# A nanobody against a DUF2487 family protein

The surface this nanobody covers is a patchwork of helices, loops and strand edges on a DUF2487 family protein from Thermoflavimicrobium. It offers aromatic rings to lean on and exposed backbone for hydrogen bonds. The structures and outcomes described here are computed predictions, plausible but unverified by experiment.

Target sequence: MGIMRLMDMNTTEWQQFAPYIDTLCIPISSFSLQEKQLNRLQAQRVEQITKRFEKKLMGRVLLLPPISYVGKDSSVFLSYLNEVMTDLSQLSFHYLILVIDGQYKYIEEVDLTHLSFMDSVVHMVPTIEAELDEAAKEEMIDQEIMKLYNKTLKIWQTNI

Starting nanobody: EVQLVESGGGLVQPGGSLRLSCAASGRTVSDLNTGWFRQAPGQEREFVALIYAFSSSTDYSDSAKGRFTISRDNAKNTVYLQMNSLKPEDTGVYFCAALVVGPGFGMYWGQGTQVTVSS

Predicted complex (target, then binder):
Amino acid sequence: MGIMRLMDMNTTEWQQFAPYIDTLCIPISSFSLQEKQLNRLQAQRVEQITKRFEKKLMGRVLLLPPISYVGKDSSVFLSYLNEVMTDLSQLSFHYLILVIDGQYKYIEEVDLTHLSFMDSVVHMVPTIEAELDEAAKEEMIDQEIMKLYNKTLKIWQTNI
Amino acid sequence: EVQLVESGGGLVQPGGSLRLSCAASGRTVSDLNTGWFRQAPGQEREFVALIYAFSSSTDYSDSAKGRFTISRDNAKNTVYLQMNSLKPEDTGVYFCAALVVGPGFGMYWGQGTQVTVSS
């Protein structure tokens, strides 16, 4: 069974599939070790969403490794993201999908219109409260996956 | 379980045209990333053109741009490669290849059709 994740794909598979892959998916999330507490729950949710999303559309979507920033200067991180996306936009990819931990609202302001992608999705993942039961958490994750899936189909089907 | 059957190859003079067909069965062509690849004797198989699943987006190799057009006909479940202004260096076996997007992921190849551009 093939996979379309940069970190998990072998070179032989990539050579076969590369002409068909035109959509990049980048997870953006962070963690905290404040007071030596392991705060990563929302990063794990973004990972679940993007991995399950990739499986629904494997063959056209490539999932990149997540980008994290634990610093406090949002302008530094936005500049870094802009440089990464600019470089990626100059490769043979038509679409960019960002899947972002919603607690980093300043990233939603990123301007993608100057990049050469045909279209893009900026998807903010809302915080999933730890006290919800497991069935409610899973339903929220499923809802986010389907929103992302539908947004992706829409940009694929819209002429820009 | 997807089957691809190419047709439309043949012998043509330089400057001529051919239209290749890739008829698909087992899946609708709208769910397929479908591409054309070619291989000349003693050379590696090379990308020519593709049309993406769920859209009308296309890509072409540098040698195909401006001369070749890939298209999809959903009613006939067929992908076409219109080749114009053919050159001797276009000679080779042309393969249709499809990659199923999403559930049922897998890659499928046709048998190939010979294109010969010669006076």

Numbering is sequential along each chain, not by an antibody scheme. Edited residues belong to the binder and the partners they touch belong to the target; other binder residues are flagged as such. Each trial modifies the incumbent, the best design so far.

## The CDR2 edge and the CDR3 face

Trial 1 makes S56D and S57R in CDR2, where Ser56 grazes Asn159 and Ser57 hydrogen-bonds to Tyr95. Would this variant lose its grip?

Prediction: no, its grip tightens, and both edits carry forward. Arg57 hydrogen-bonds to His94 and rests against it and Met118, while Asp56 has no steady partner. Arginine's longer reach may help, though the edits are not separated.

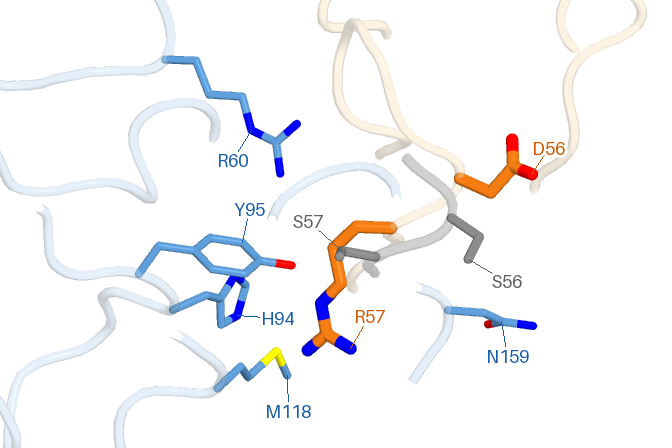
S57R and S56D near the target's His94, Tyr95 and Met118, with old side chains gray, new ones orange and target residues blue. In every panel, a dashed line is a polar contact in that particular model; the text goes by what most predictions agree on, which may be fewer bonds.

Trial 2 combines N33I, S55I and V101Y. Asn33 in CDR1 hydrogen-bonds to the backbone of Tyr20 and Gly59, Ser55 bonds to Arg60, and Val101 in CDR3 meets Leu57, Gly59 and Arg60. Does binding improve?

Prediction: no, it declines sharply. Tyr101 reaches Trp156, but neither isoleucine side chain can hydrogen-bond, and the binder's Ala53 also loses its bond to Arg60. Greasy contact seems a poor substitute for these polar links.

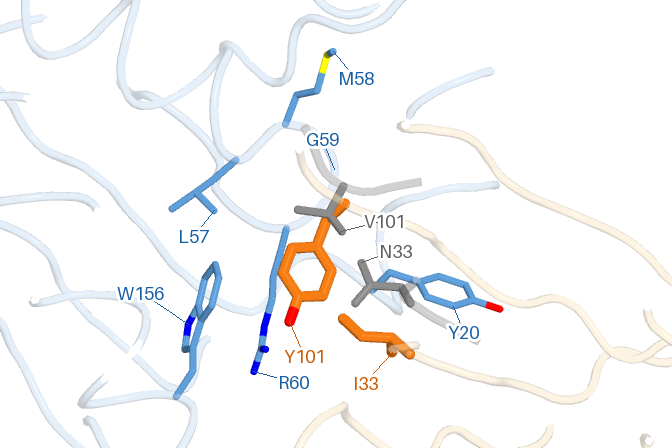
V101Y and N33I near the target's Tyr20, Gly59, Arg60 and Trp156.

Trial 3 rewrites CDR3 with V101P, G102Y and M107E. Val101 lies against Leu57 and Arg60, Gly102 bonds backbone to backbone with Met58, and Met107 covers Gln16, Phe17 and Tyr20. Any binding benefit?

Prediction: none, the set is a liability. The binder adopts a different pose, with Pro101 on Pro19 and Tyr20, and Glu107 forming a salt bridge to Arg60. That bridge apparently cannot repay the lost CDR3 fit.

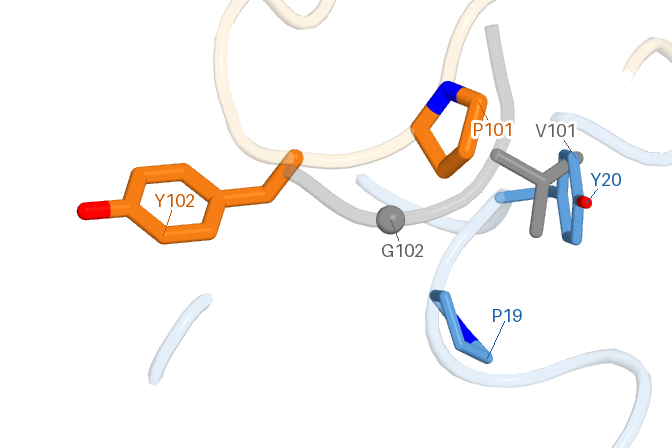
V101P and G102Y near the target's Pro19 and Tyr20, with the old binder laid onto the new pose.

Trial 4 pairs L50I with G102M. Leu50 in CDR2 touches Pro19 and Tyr20, and Gly102 holds the Met58 backbone. Is this a weaker or stronger partner?

Prediction: apparently neither, so the incumbent stays. Ile50 retains only Tyr20, while Met102 keeps the backbone bond and spreads across Lys55, Lys56 and Met58. Extra contact need not mean a better design.

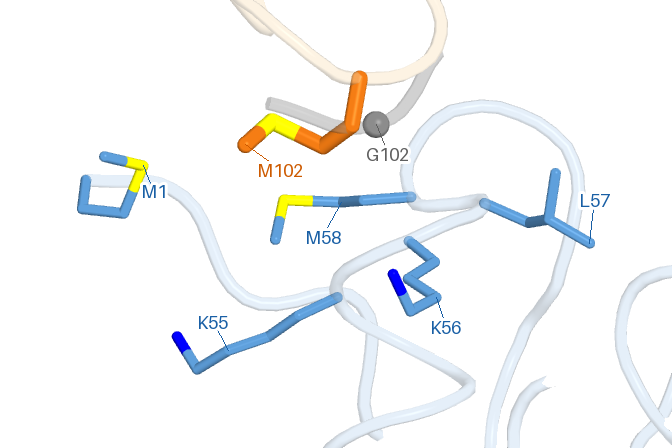
G102M beside the target's Lys55, Lys56 and Met58.

Trial 5 brings N33E, A97G and F105L. Asn33 and the backbone of Ala97 both bond to Tyr20, while Phe105 nestles among Leu6, Met9, Phe17, Met58 and Gly59. Does binding go down?

Prediction: yes, steeply. No reliable pose emerges, so contacts cannot assign blame. A crowded charge or the loss of the aromatic ring could each be costly.

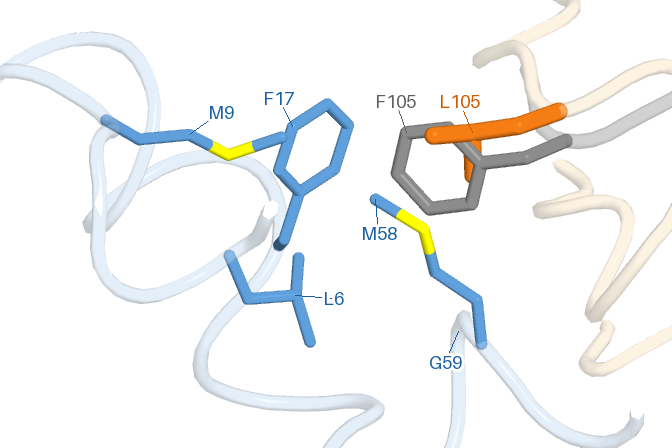
F105L near the target's Phe17, Met58 and Gly59, with the variant laid onto the earlier pose.

## CDR2 along His94 and Trp156

Trial 6 makes R57K and P103E. Arg57 bonds to His94 and touches Met118; Pro103 in CDR3 brushes Lys55 and Lys56. Would the grip loosen?

Prediction: no, it tightens, and this pair joins the incumbent. Lys57 keeps the packing without the hydrogen bond, and Glu103 has no steady contact. Attraction to the nearby lysines is conceivable, but the contacts do not explain the gain.

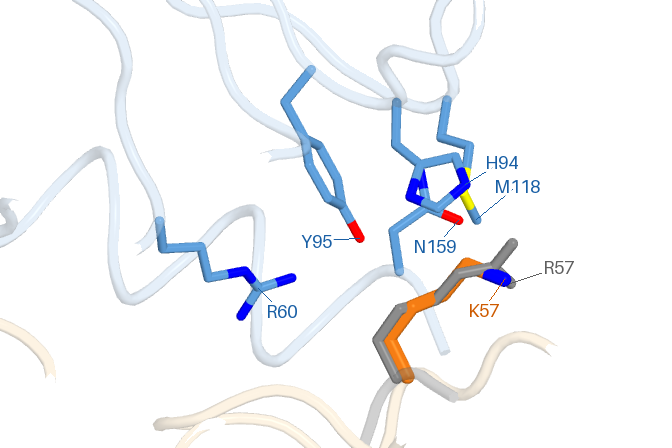
R57K beside the target's His94 and Met118.

Trial 7 tries K57R and L99M. Lys57 rests on His94 and Met118, and Leu99 in CDR3 on Phe17, Tyr20 and Gly59. Is binding better than the incumbent's?

Prediction: no, it declines. Both replacements keep the same partners, and the binder's Tyr52 even gains a bond to the Pro19 backbone. The contacts leave this loss unexplained.

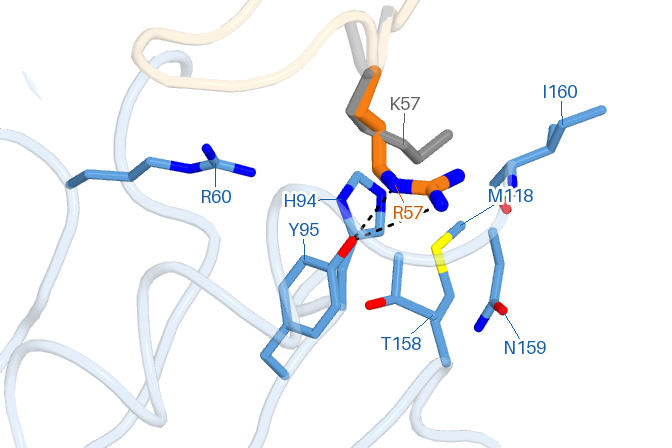
K57R near the target's His94, Tyr95 and Met118.

Trial 8 introduces S55R and K57Q. Ser55 bonds to Arg60 and touches Trp156, while Lys57 lies on His94 and Met118. Is there anything to gain?

Prediction: no, this is a heavy liability. Arg55 bonds to Tyr95 and the Thr158 backbone, and Gln57 to His94. Yet the binder's Asn33, Ala53 and Phe54 lose hydrogen bonds to Gly59, Arg60 and Gln157 respectively, suggesting that the new contacts displace more useful ones.

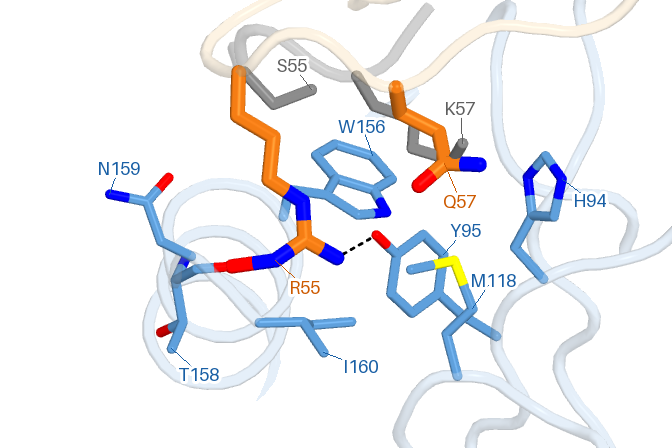
S55R and K57Q near the target's His94, Tyr95, Thr158 and Ile160.

Trial 9 makes S55W and A97W. Ser55 sits against Arg60 and Trp156, and Ala97 bonds through its backbone to Tyr20. Weaker or stronger?

Prediction: much weaker, with no dependable pose. One or both of these small residues probably occupies a space too tight for tryptophan.

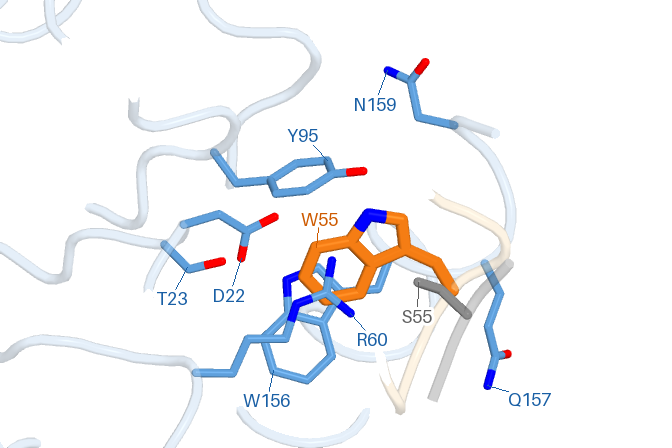
S55W near the target's Arg60 and Trp156, with the variant laid onto the earlier pose.

Trial 10 combines F54W and G102S. Phe54 contacts Leu57, Leu153 and Trp156 and bonds through its backbone to Gln157; Gly102 pairs with Met58. Does binding fall?

Prediction: yes, a long way. Trp54 keeps the packing but loses the Gln157 bond, while Ser102 keeps Met58 and adds a bond to the Lys56 backbone. Since methionine was tolerated at 102, the larger ring is the likelier, though unproven, culprit.

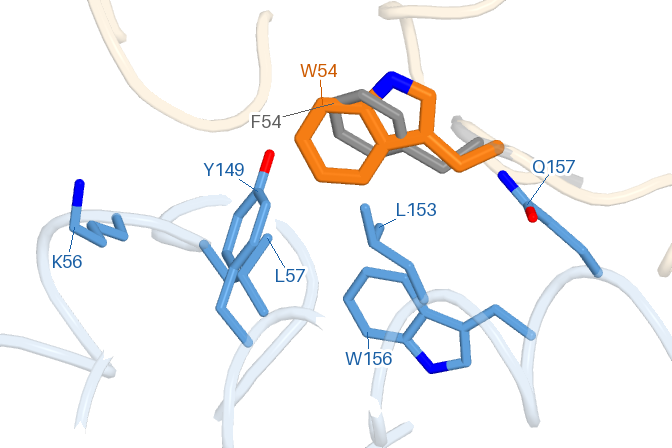
F54W among the target's Leu57, Leu153 and Trp156.

## Around Tyr20 and Arg60

Trial 11 makes T34R, A53P and F105L. Thr34 skims Tyr20, Ala53 bonds through its backbone to Arg60, and Phe105 contacts Met1, Met4, Phe17, Met58 and Gly59. Would the hold slacken?

Prediction: yes, greatly. Arg34 still only skims Tyr20 and Pro53 keeps the bond, but Leu105 touches just Gly2. Vacating that hydrophobic patch is a plausible cause.

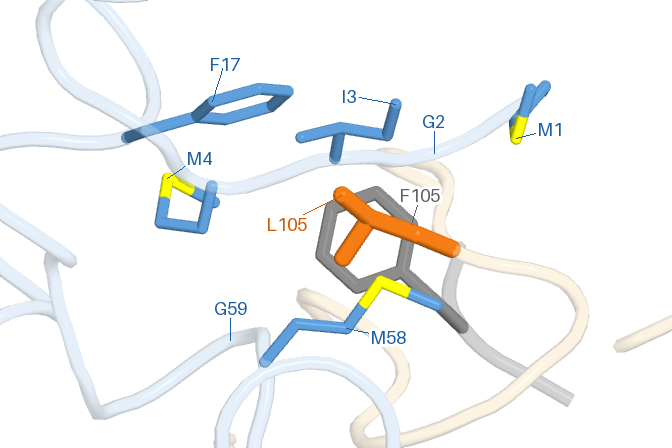
F105L near the target's Gly2, Phe17 and Met58.

Trial 12 pairs N33G with L50R. Asn33 touches Tyr20 and bonds to the Gly59 backbone; Leu50 covers Pro19 and Tyr20. Do we see improved binding?

Prediction: no, it declines severely. Arg50 adds a bond to the Pro19 backbone, but Gly33 hardly reaches Tyr20, and the binder's framework Phe37 loses that ring. Thinner packing and a charge on a nonpolar patch may both hurt.

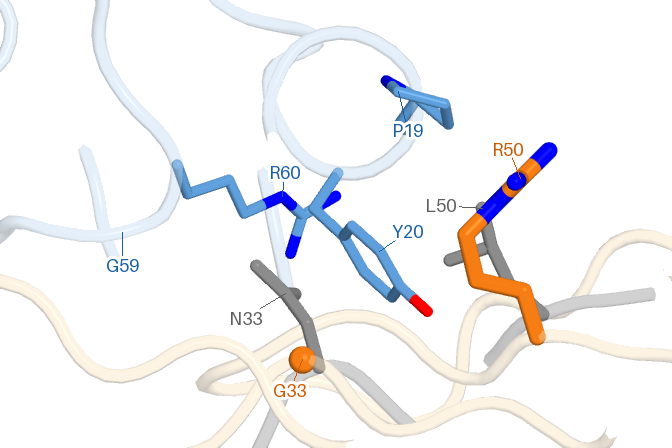
L50R and N33G near the target's Pro19, Tyr20 and Gly59.

Trial 13 tries Y52R and V101P. Tyr52 spans Tyr20, Asp22, Arg60 and His94, while Val101 meets Leu57, Gly59 and Arg60. Any benefit here?

Prediction: none, and the cost is large. Arg52 forms a salt bridge with Asp22 but approaches the like-charged Arg60. Pro101 touches only Met58, and the binder's Gly102 loses its backbone bond. Repulsion and a distorted loop could both contribute.

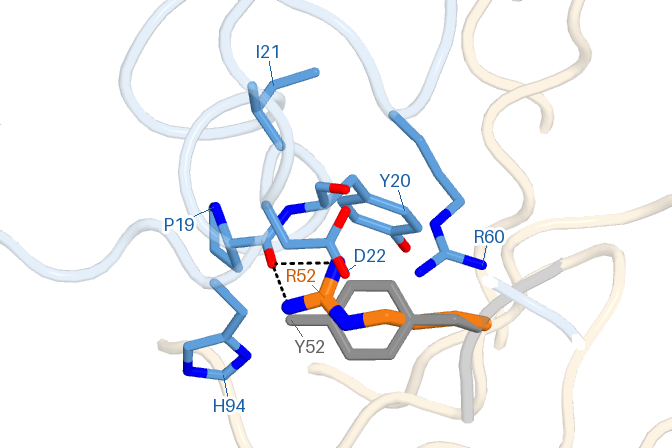
Y52R near the target's Tyr20, Asp22 and Arg60.

Trial 14 makes L50I and F54L. Leu50 rests on Pro19 and Tyr20, and Phe54 on Leu57, Leu153 and Trp156. Is the partnership weaker or stronger?

Prediction: apparently neither, and the incumbent stands. Ile50 gives up Pro19 and Leu54 gives up Leu57, but the backbone bond to Gln157 survives. Position 54 seems to need a fitting hydrophobe, not necessarily a ring.

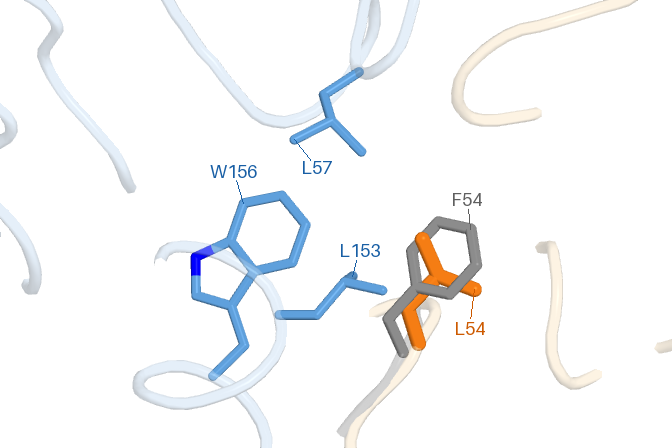
F54L beside the target's Leu57, Leu153 and Trp156.

Trial 15 combines A53P and L99Y. Ala53 holds Arg60 through its backbone, and Leu99 sits among Phe17, Tyr20 and Gly59. Does binding drop?

Prediction: yes, drastically. Tyr99 gains a bond to the Gly59 backbone as the binder's Asn33 loses its own. Pro53 no longer bonds to Arg60, and the binder's Tyr52 leaves Tyr20. The ring may crowd the center, though proline could share the blame.

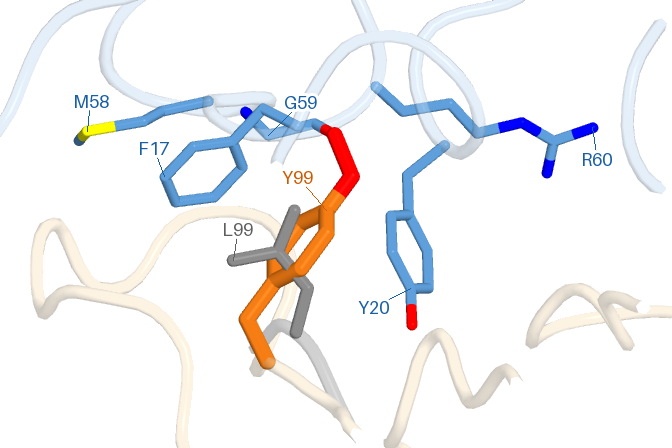
L99Y among the target's Phe17, Tyr20 and Gly59.

Trial 16 brings N33S, K57R and L99M. Asn33 touches Tyr20 and bonds to Gly59, Lys57 lies on His94 and Met118, and Leu99 meets Phe17, Tyr20 and Gly59. Would this variant lose grip?

Prediction: no, its grip tightens, and all three edits carry forward. Ser33 keeps Tyr20 but drops the Gly59 bond; Arg57 and Met99 keep their predecessors' partners. Only N33S distinguishes this variant from trial 7, so serine earns the credit in this setting. Perhaps it eases crowding while still touching Tyr20, as glycine scarcely did.

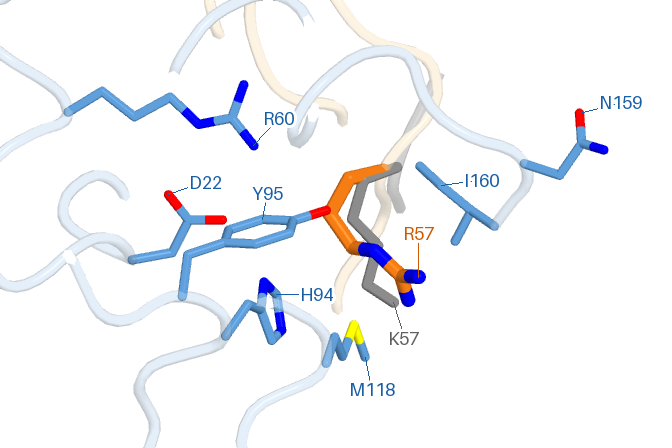
K57R near the target's Arg60, His94 and Met118.

Trial 17 makes T34S and A97V. Thr34 just brushes Tyr20, and Ala97 bonds to it through the backbone. Does binding improve?

Prediction: no, it is on a par, so the incumbent remains. Ser34 has no steady contact, while Val97 keeps the bond and adds packing against Tyr20. There seems to be room for modest growth, without evident reward.

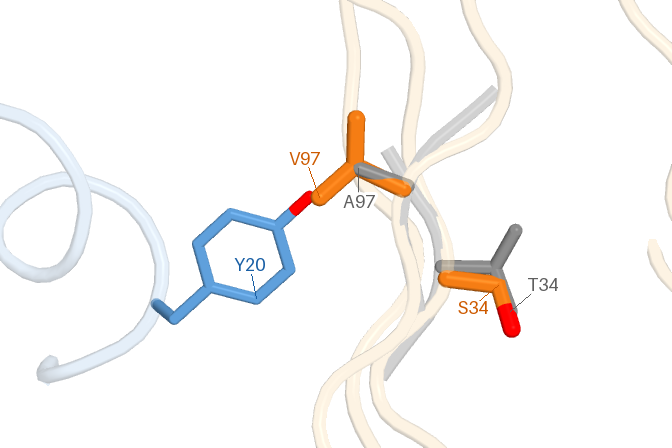
A97V and T34S beside the target's Tyr20.

## What this target wants

The best design comes from trial 16. It carries N33S, S56D, S57R, L99M and P103E, and its predicted binding is far better than the starting nanobody's.

Final sequence: EVQLVESGGGLVQPGGSLRLSCAASGRTVSDLSTGWFRQAPGQEREFVALIYAFSDRTDYSDSAKGRFTISRDNAKNTVYLQMNSLKPEDTGVYFCAAMVVGEGFGMYWGQGTQVTVSS

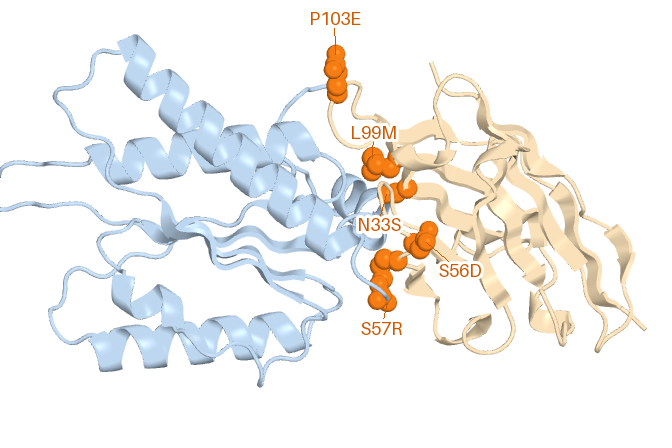
The final complex, with the target pale blue, the binder pale orange and side chains that differ from the start as orange spheres.

The predictions favor a snug, largely hydrophobic cover over the target's Phe17, Pro19 and Tyr20, supplied by the binder's Phe37, Phe47, Tyr52 and Met107, with leucine or isoleucine at 50 and a flexible nonpolar chain at 99. Small, polar serine suits 33 alongside Arg57 and Met99. Binder Phe105 belongs against the target's Phe17 and Met58, and Val101 against its Leu57 and Arg60.

In CDR2, they favor phenylalanine or leucine at 54 against the target's Leu153 and Trp156, serine at 55 bonding to its Arg60, and a long basic chain at 57 beside its His94 and Met118. The binder's backbone bonds from 53, 54, 97 and 102 are worth preserving. The acidic residues at 56 and 103 arrive in improved designs but have no demonstrated role.

Although these edits are tested only in combinations, the predictions discourage bulk at 55, tryptophan at 54 or 97, tyrosine at 99, arginine at 50 or 52, proline at 53 or 101, and leucine at 105. Above all, they discourage buying a new hydrogen bond or salt bridge at the expense of the fit around the target's Tyr20 and Arg60.